Substitutions in an antibody Fv modelled against an acetolactate synthase small subunit

The target was the acetolactate synthase small subunit from Agathobaculum, possibly a single domain of it.

Target sequence: MVLEQIMKQLAKLEEVMHVVHLEEDSSCCSELVFVKLHTPDGGVRSDIRQLCDLYGARVVDTQESEIIIELSEVPSRIDAFLDVISNFKILEMSRSGVTAIEK

Starting Fv, numbered sequentially along each chain: VH: EVQLQESGPSLVKPSQTLSLTCSVTGDSIRYYSLSWIRKFPGNKLEYMGYINSEDFIRYHPSLKSRISITRDTSKNQYYLQLNSVTTEDTATYYCASPNGEVWGAGTTVTVSS VL: DIVLTQSPATLSVTPGDSVSLSCRASQSVSTELHWYQQKSHESPRLLIKYASTRLSGIPSRFSGSGSGTDFTLSINSVETEDFGMYFCQQLLRFPFTFGGGTKLEIK

Computed backbone of the complex, before any changes:
């Protein structure tokens, strides 16, 4: 029966998708971002350093009116960091994309 | 001095798309981020979303299926689209710098038959 | 979403009184909290950034304090131009929610 064959193929697809989902849950992943920010005064620089401390980002370069920061984290925390850091003037951003390895 | 000004229709019919423009003067938007915020009747403020200078965009989860925020650096403008509006989308719409220091004057949009 | 609860909803005072407005967060926002004033027919005006830093041009009678979940905006000797709405906003976790506001009105 054609319907019975379709149901068997859907069941196989569900099994494959379940396995793929489990593999994603069993993977370690990380992403790297660099952000260059304009720091017109010491108050803005201090505000940025506080956010870096909260997210575990580090300052990798400091100039008179610019700061470069780096964060290595899971993609969802990179996005959360970008949410708060986007309140500042971003001059440049470089994002590596996800790197993953099975546990 | 950076200034923001919202423009668009003051009346939109239910089920249509609300389209607003935020025009920026006093500097280029190349390195700026912009937030869209609305104030409902009754003084409730809702943060709708933002776009940063690298075109990273975030939308409030309740709006994600029907909101779009874009910009055109050559025109020095940001845009808000809100699809499938209802009377509950009646509000004053603001564009603002994400640090909260600069706000547009706001534009009141009524959604009514 | 982080919920910000402002109290009282309305505060009726006579000019010259000193007042405190409360903003409480449903979870810690560290010091990532702003205070705004909005008068009738005007856009919001940022008064205090990051819980306690007063913006340039804001009168010294305004001050902010707090961290974590409990924040206060203080107005020492309220003036007639201070009447209006006051909102807090958290900027730690998207979406960057606002409190419901406190209306400061003349008694």
């Amino acid at each position: 029966m054609v319907l019975e064959q379709i149901m068997k193929q859907l069941a196989k697809l569900e099994e494959v998708m379940h396995v793929v989902h489990l593999e994603e849950d069993s993977s370690c992943c990380s992403e790297l971002v660099f952000v260059k920010l304009h720091t017109p005064d010491g108050g803005v620089r201090s505000d940025i350093r506080q956010l870096c401390d909260l997210y575990g980002a580090r300052v990798v370069d400091t100039q008179e009116s610019e700061i470069i920061i780096e964060l290595s984290e899971v993609p969802s925390r990179i996005d959360a960091f970008l949410d708060v850091i986007s309140n500042f003037k971003i001059l440049e951003m470089s994002r590596s994309g996800v790197t993953a390895i099975e546990k | 001095e950076v200034q923001l000004q919202e423009s668009g229709p003051s009346l939109v019919k239910p089920s249509q798309t609300l389209s607003l423009t935020c025009s920026v003067t006093g500097d280029s938007i190349r390195y700026y981020s912009l937030s869209w915020i609305r104030k409902f009747p009754g003084n409730k403020l809702e943060y709708m979303g933002y776009i940063n200078s690298e075109d990273f965009i975030r939308y409030h989860p309740s709006l994600k299926s029907r909101i779009s925020i874009t910009r055109d650096t050559s025109k020095n403008q940001y845009y808000l689209q809100l699809n499938s509006v209802t009377t509950e989308d009646t509000a004053t719409y603001y564009c603002a710098s994400p640090n909260g220091e600069v706000w547009g004057a706001g534009t009141t949009v009524t959604v009514s038959s | 979403d982080i919920v910000l609860t402002q109290s009282p909803a309305t505060l009726s005072v006579t000019p010259g009184d000193s007042v405190s407005l409360s903003c409480r967060a449903s979870q810690s926002v560290s010091t990532e909290l702003h205070w705004y004033q909005q008068k009738s027919h005007e856009s919001p005006r940022l008064l205090i950034k990051y819980a306690s830093t007063r913006l340039s041009g804001i009168p010294s009678r305004f001050s902010g304090s707090g961290s974590g979940t409990d924040f206060t905006l203080s107005i020492n000797s309220v003036e007639t131009e201070d009447f209006g709405m006051y909102f807090c906003q958290q900027l730690l976790r998207f979406p960057f929610t606002f409190g419901g506001g406190t209306k400061l009105e003349i008694k």

All structures and effects reported here were computed with a structural model and remain unverified predictions.

In round 1, the variant with heavy-chain D27A and Y31F was predicted to bind much worse than the parent, the starting Fv. In CDR-H1, D27 had grazed target K89, and Y31 had packed against target K89 and L91. Removing a charge and a hydroxyl left no reliable pose, and neither loss could be blamed alone.

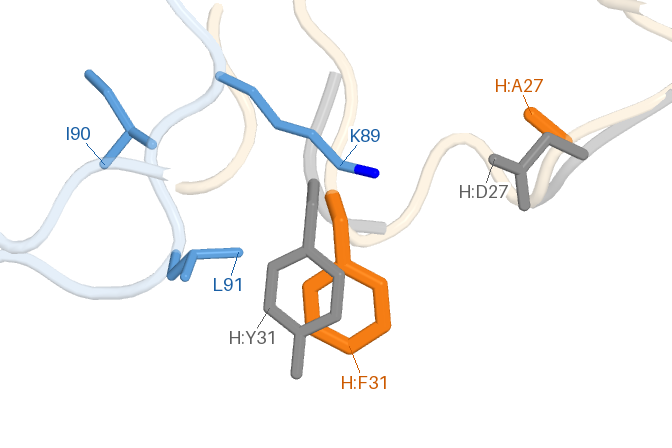
Heavy-chain D27A and Y31F overlaid on the parent's pose near target K89, I90 and L91, with old side chains gray, new ones orange and target residues blue. Throughout, dashed lines are the polar contacts of just the one model drawn; the text counts only contacts that most of the models share.

In round 2, the light-chain F96L variant engaged the target far less strongly in the model than the parent did. F96, in CDR-L3, had rested on target D83 and V84, whereas the variant could not be placed with confidence. Leucine may have been too small to replace the flat ring against this helix.

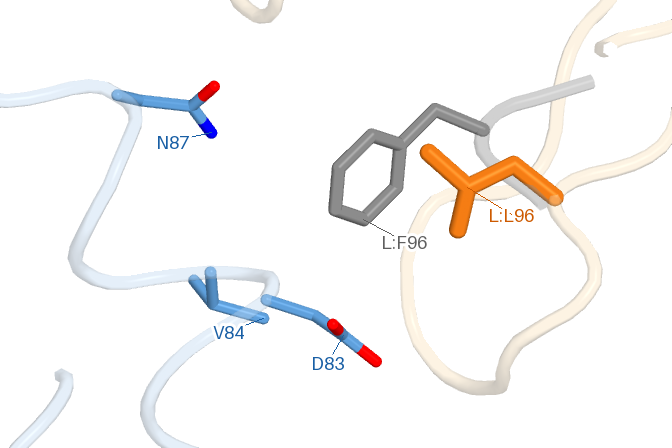
Light-chain F96L beside target D83, V84 and N87.

Following light-chain T31I in round 3, the predicted complex was much less stable. This CDR-L1 threonine had only brushed target Q50, yet isoleucine gave no dependable pose. So slight a contact did not explain the loss.

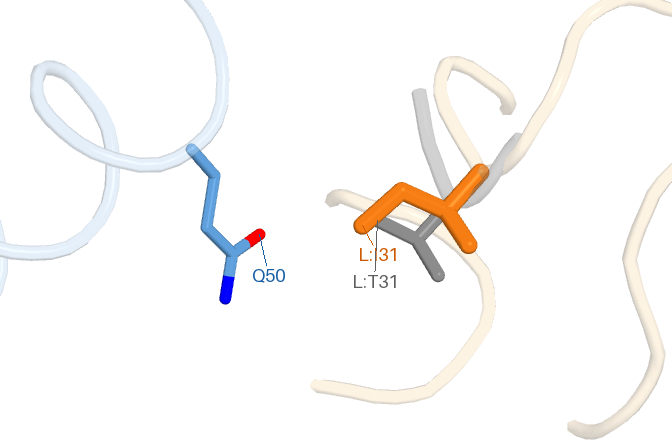
Light-chain T31I beside target Q50.

Introduced together in round 4, heavy-chain F56P and R58Y and light-chain F96W were a large setback for predicted binding. Heavy-chain F56 had packed on target D79 and L82, and its CDR-H2 neighbor R58 had formed a salt bridge with target D83, which light-chain F96 also touched. No credible pose remained. The lost charge, a proline-constrained loop or the bulkier tryptophan could each have contributed.

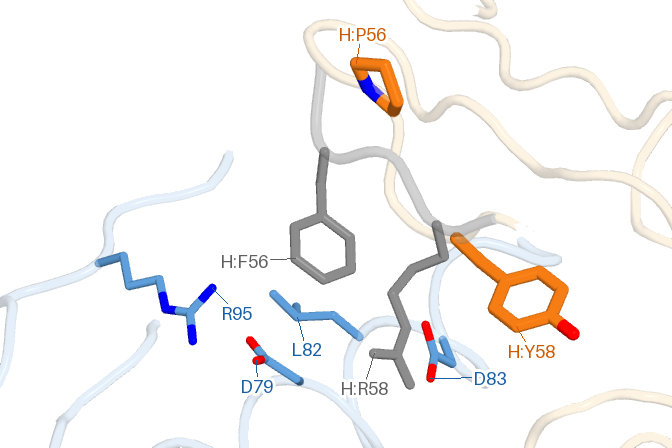
Heavy-chain F56P and R58Y overlaid on the parent's pose near target D79, L82, D83 and R95.

In round 5, light-chain S30E and T31L left predicted affinity about unchanged, and neither was kept. Glutamate lay against target L54 as serine had, leucine still skimmed target Q50, and heavy-chain R58 gained a hydrogen bond to the backbone of target D79. Tolerance of leucine here argued against hydrophobicity alone as the problem with T31I.

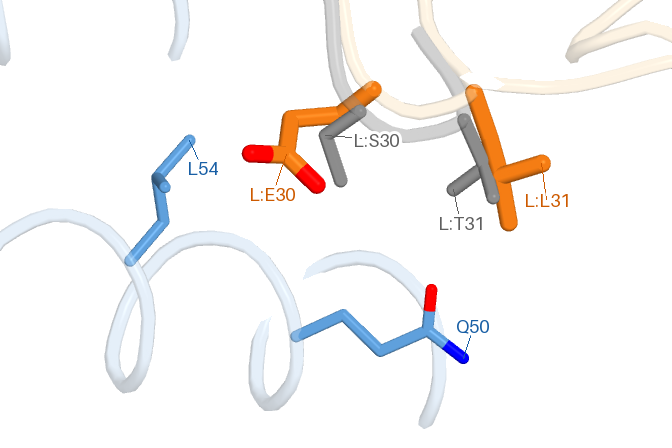
Light-chain S30E and T31L beside target Q50 and L54.

In round 6, the variant with heavy-chain Y50F and light-chain L91H was predicted to bind better and became the parent. At heavy-chain 50, in CDR-H2, the ring gave up its hydrogen bond to target D83 but stayed packed on D83 and S86. In CDR-L3, histidine packed against target N87, which leucine had hardly reached. N87 also gained hydrogen bonds from light-chain Y50 and the heavy-chain N99 backbone, while losing its packing with heavy-chain P98. More polar surroundings plausibly suited its amide, although the two substitutions were not separated.

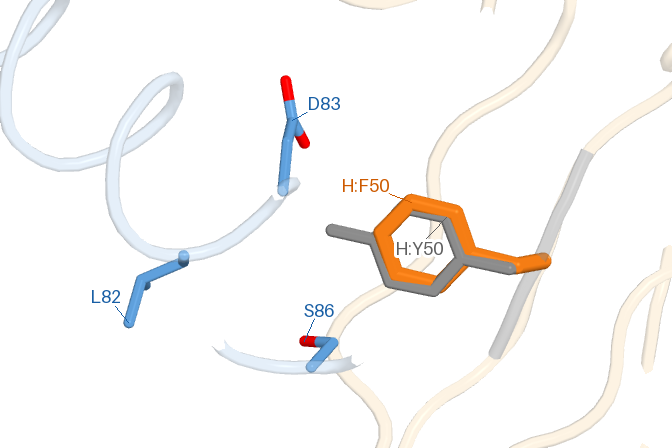
Heavy-chain Y50F beside target L82, D83 and S86.

In round 7, the variant carrying heavy-chain F56Y and R58K and light-chain E32L engaged the target more strongly in the model than the parent did, and all three were carried forward. Heavy-chain Y56 still packed on target L82 and D83 and added hydrogen bonds to D83 and the D79 backbone. Heavy-chain K58 preserved the salt bridge to target D83. In CDR-L1, leucine packed on target L51, a greasy neighbor that glutamate had only grazed in the parent. Heavy-chain D27 also paired with target K89. The gain could be assigned only to the group.

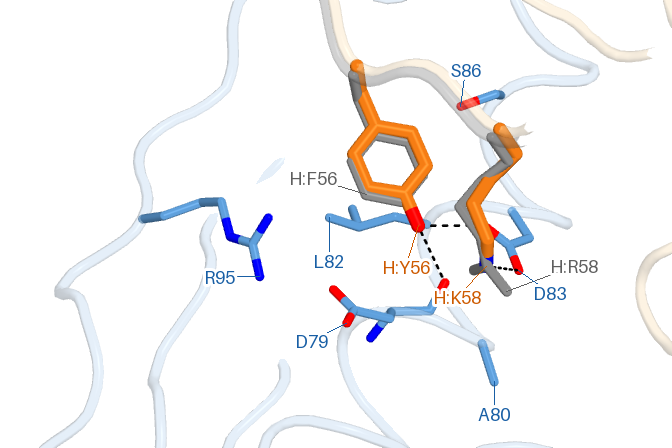
Heavy-chain F56Y and R58K beside target D79, A80, L82, D83, S86 and R95.

Following heavy-chain S53T in round 8, the modelled complex was far less stable. This CDR-H2 serine had hydrogen-bonded to the backbone of target I90. Threonine made only glancing contact, and heavy-chain N52 lost its packing on I90. The added methyl probably kept the hydroxyl from reaching the target loop.

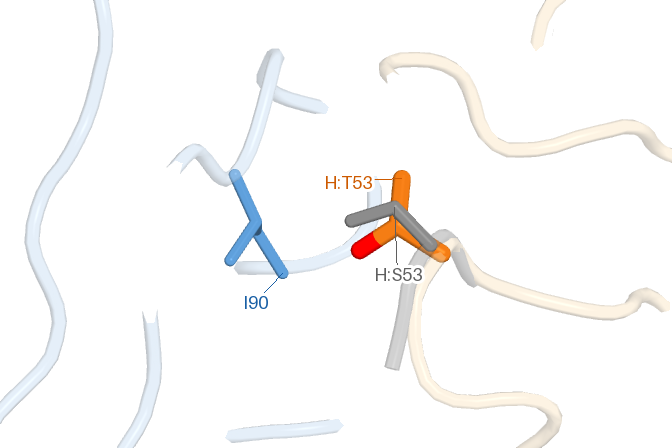
Heavy-chain S53T beside target I90.

Introduced in round 9, heavy-chain F50W, S53D and Y56F were a major setback for predicted binding, leaving no trustworthy pose. They enlarged the ring on target D83 and S86, replaced the hydroxyl bonded to target I90 with a charge, and removed the one bonded to target D79 and D83. Earlier parents had accommodated heavy-chain F56, so the other two were likelier causes.

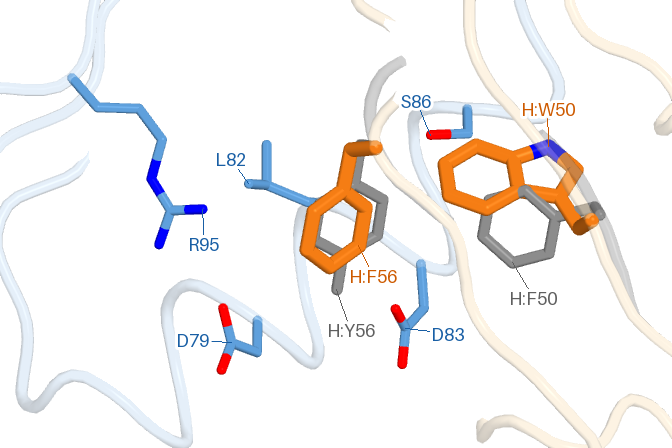
Heavy-chain Y56F and F50W overlaid on the parent's pose near target D79, L82, D83, S86 and R95.

In round 10, heavy-chain P98G raised predicted affinity and was kept. In CDR-H3, proline had lightly touched target S86 and N87, and glycine only brushed N87. The gains lay elsewhere: heavy-chain N99 formed a backbone-to-backbone hydrogen bond with target N87, heavy-chain N52 packed on target S86, and light-chain S30 on target L54. Heavy-chain D27 and Y31 lost their contacts with target K89, and N52 its packing on target I90. A smaller, more flexible residue apparently let the loop settle against the helix end.

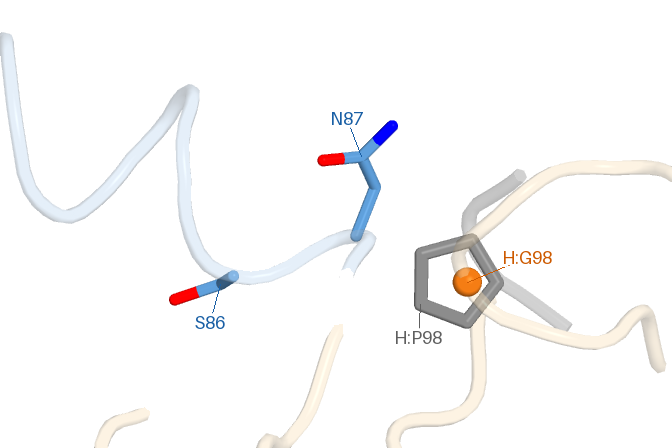
Heavy-chain P98G beside target S86 and N87.

In round 11, the variant with heavy-chain S33D and light-chain Y50R was predicted to bind much worse. Aspartate in CDR-H1 lost serine's hydrogen bond to the target S86 backbone, and heavy-chain N52 also parted from S86. Arginine in CDR-L2 gained a salt bridge to target D47 and packed on F88, but gave up tyrosine's hydrogen bond to N87. New bonds from light-chain H34 and H91 did not compensate, suggesting that the original network around target S86 and N87 mattered more.

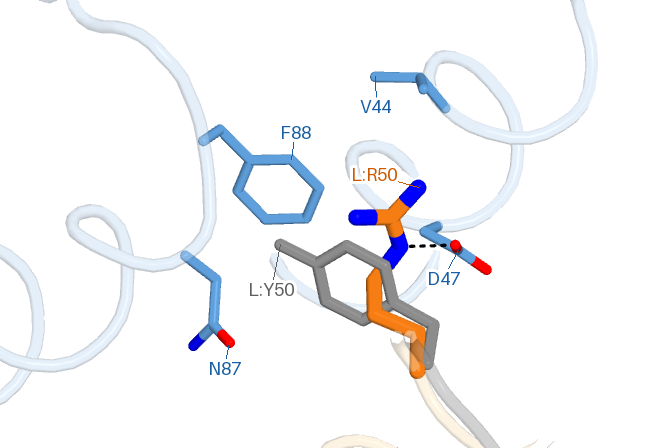
Light-chain Y50R beside target V44, D47, N87 and F88, with the parent overlaid on the variant's pose.

In round 12, the heavy-chain G98Y variant engaged the target far less strongly in the model than the parent did. Tyrosine reached further than glycine, packing on target S86 and N87 and hydrogen-bonding to the D83 backbone. However, heavy-chain F50 and N52 no longer packed on target S86, and the backbone bond between heavy-chain N99 and target N87 disappeared. The ring seemed to add contacts at its neighbors' expense.

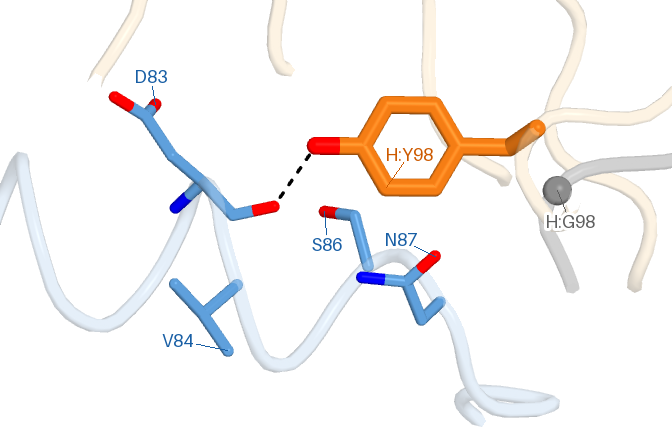
Heavy-chain G98Y beside target D83, V84, S86 and N87.

Following heavy-chain G98L and light-chain S30T in round 13, the predicted complex was much less stable. Leucine also packed on target S86 and N87, and again heavy-chain N52 lost its S86 packing and N99 its backbone bond. Light-chain T30 retained only a faint contact with target L54. The repeated pattern pointed to crowding at heavy-chain 98, although threonine may have contributed.

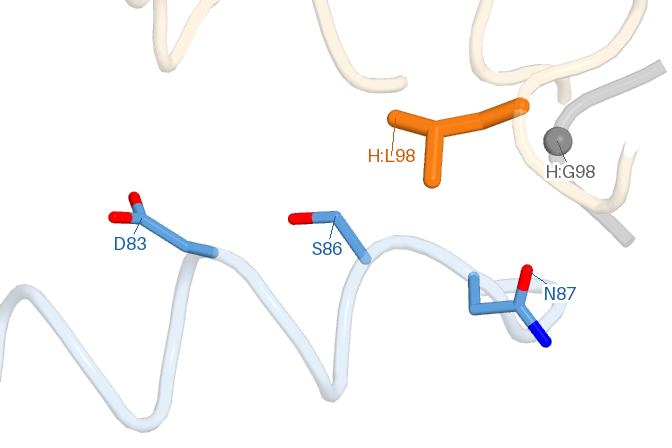
Heavy-chain G98L beside target D83, S86 and N87.

Introduced in round 14, heavy-chain Y56L and light-chain K49R and F94W were neutral for predicted binding and were not retained. Leucine kept the packing on target L82 but lost tyrosine's hydrogen bonds. Arginine preserved the framework salt bridge to target D47, and tryptophan in CDR-L3 grazed target D83 as phenylalanine had. The heavy-chain Y56 hydrogen bonds thus appeared dispensable, at least in this combination.

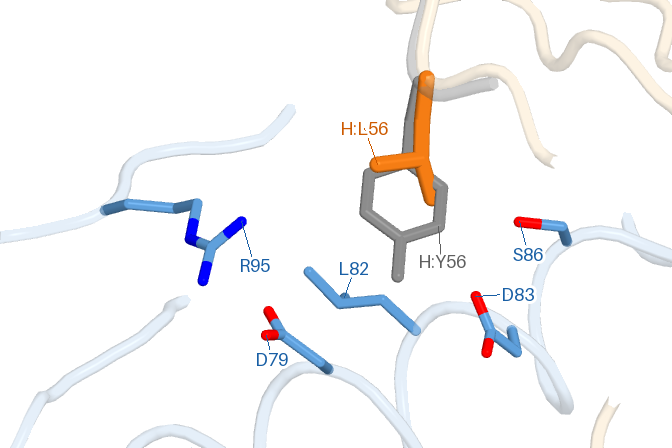
Heavy-chain Y56L beside target D79, L82, D83, S86 and R95.

In round 15, heavy-chain N99Y and light-chain H91R kept predicted affinity about the same, and the parent stood. Tyrosine packed on target N87 in place of the backbone hydrogen bond, while arginine met target V84 and N87 more loosely than histidine had. Light-chain T31 and L32 lost contacts with target Q50 and L54, respectively. The new packing may have offset these losses.

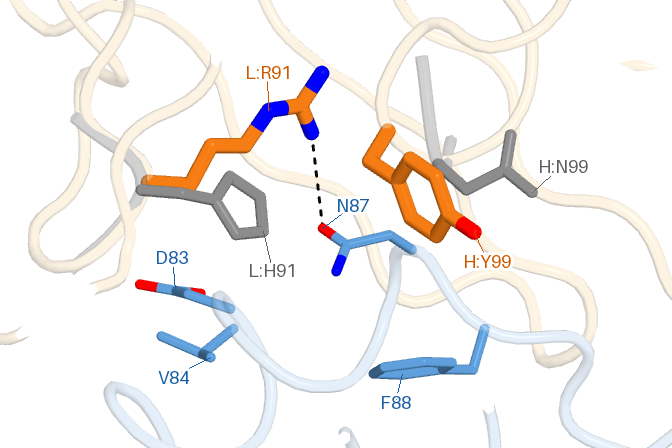
Light-chain H91R and heavy-chain N99Y beside target D83, V84, N87 and F88.

In round 16, the heavy-chain Y32L variant was predicted to bind no differently and was set aside. Both CDR-H1 side chains packed on target K89, suggesting that an aromatic ring was unnecessary there. A restored salt bridge between heavy-chain D27 and target K89 brought no evident benefit.

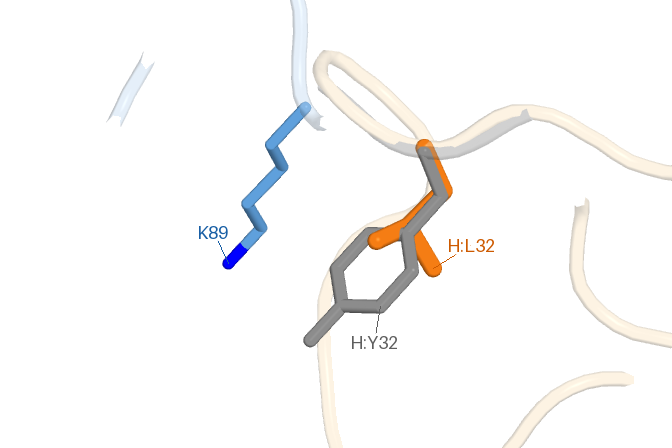
Heavy-chain Y32L beside target K89.

In round 17, the variant with heavy-chain F50I and Y56R and light-chain L92T engaged the target far less strongly in the model than the parent did. Isoleucine lost the ring's packing on target D83 and S86. Arginine traded tyrosine's contacts for a salt bridge to target D79 but lay near the like-charged target R95. In CDR-L3, threonine skimmed target A80 instead of L54, Y55 and V84. The pose shifted, and heavy-chain N52 and S53 lost their hydrogen bonds to target S86 and I90. Lost packing and charge repulsion were both plausible causes.

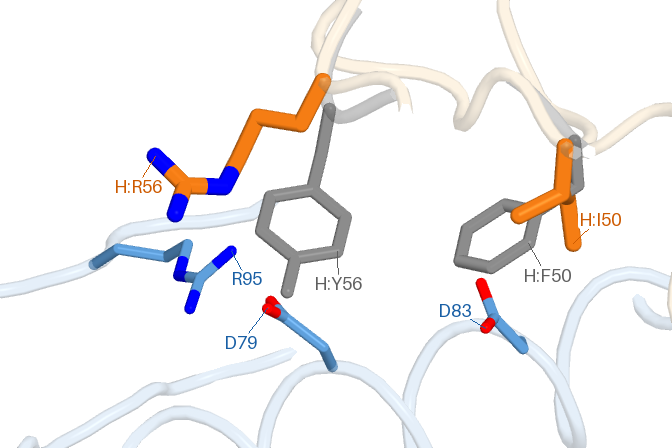
Heavy-chain Y56R and F50I beside target D79, D83 and R95, with the parent overlaid on the variant's pose.

Following heavy-chain N99D in round 18, the modelled complex was about equally stable, and the substitution was not kept. The hydrogen bond to target N87 survived, presumably because it joined the two backbones, although light-chain S30 lost its packing on target L54.

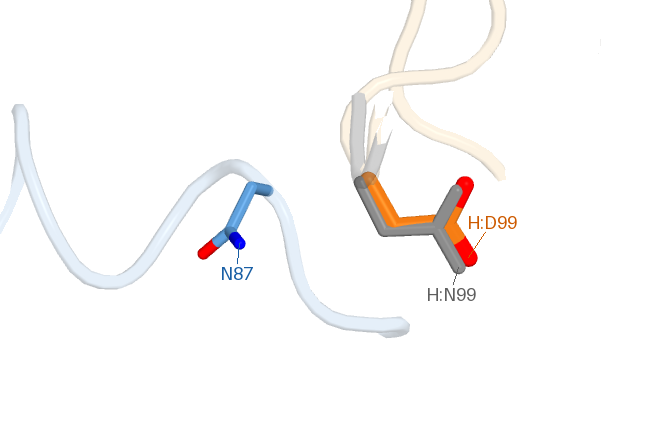
Heavy-chain N99D beside target N87.

The best design was the round 10 variant, carrying heavy-chain Y50F, F56Y, R58K and P98G and light-chain E32L and L91H. It had a confidently modelled interface and was predicted to bind far better than the starting Fv.

Final Fv: VH: EVQLQESGPSLVKPSQTLSLTCSVTGDSIRYYSLSWIRKFPGNKLEYMGFINSEDYIKYHPSLKSRISITRDTSKNQYYLQLNSVTTEDTATYYCASGNGEVWGAGTTVTVSS VL: DIVLTQSPATLSVTPGDSVSLSCRASQSVSTLLHWYQQKSHESPRLLIKYASTRLSGIPSRFSGSGSGTDFTLSINSVETEDFGMYFCQQHLRFPFTFGGGTKLEIK

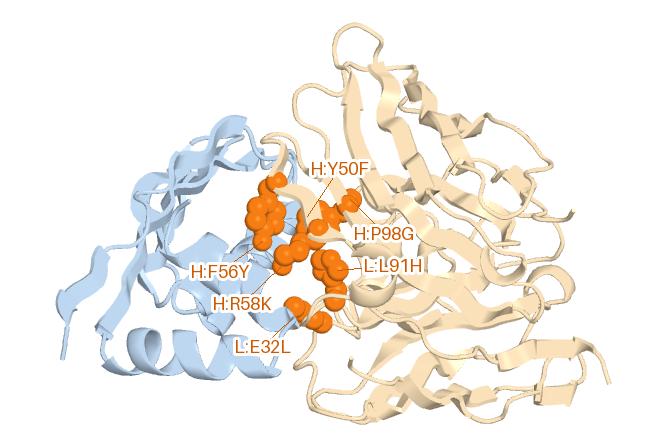
The whole final complex, with the target pale blue, the binder pale orange and side chains differing from the start as orange spheres.

Overall, the predictions favored a close fit to target D83 through I90. Around target D83, they favored phenylalanine at heavy-chain 50 and light-chain 96, a positive charge at heavy-chain 58, and tyrosine or another residue able to cover target L82 at heavy-chain 56. Target S86 and I90 were best served by small hydrogen-bonding residues, namely heavy-chain S33, N52 and S53. Target N87 suited light-chain Y50 and H91 and the heavy-chain 99 backbone, with glycine at heavy-chain 98 leaving room. On the neighboring helix, the favored design set light-chain L32 against target L51 and L54, and a basic residue at light-chain 49 against target D47.

The predictions disfavored bulk at heavy-chain 98, threonine at heavy-chain 53, leucine at light-chain 96 and isoleucine at light-chain 31. Aspartate in place of the backbone-bonding serines and arginine near target R95 also appeared unfavorable, though only in combined substitutions. Added contacts did not help where they came at the cost of the network around target S86 and N87.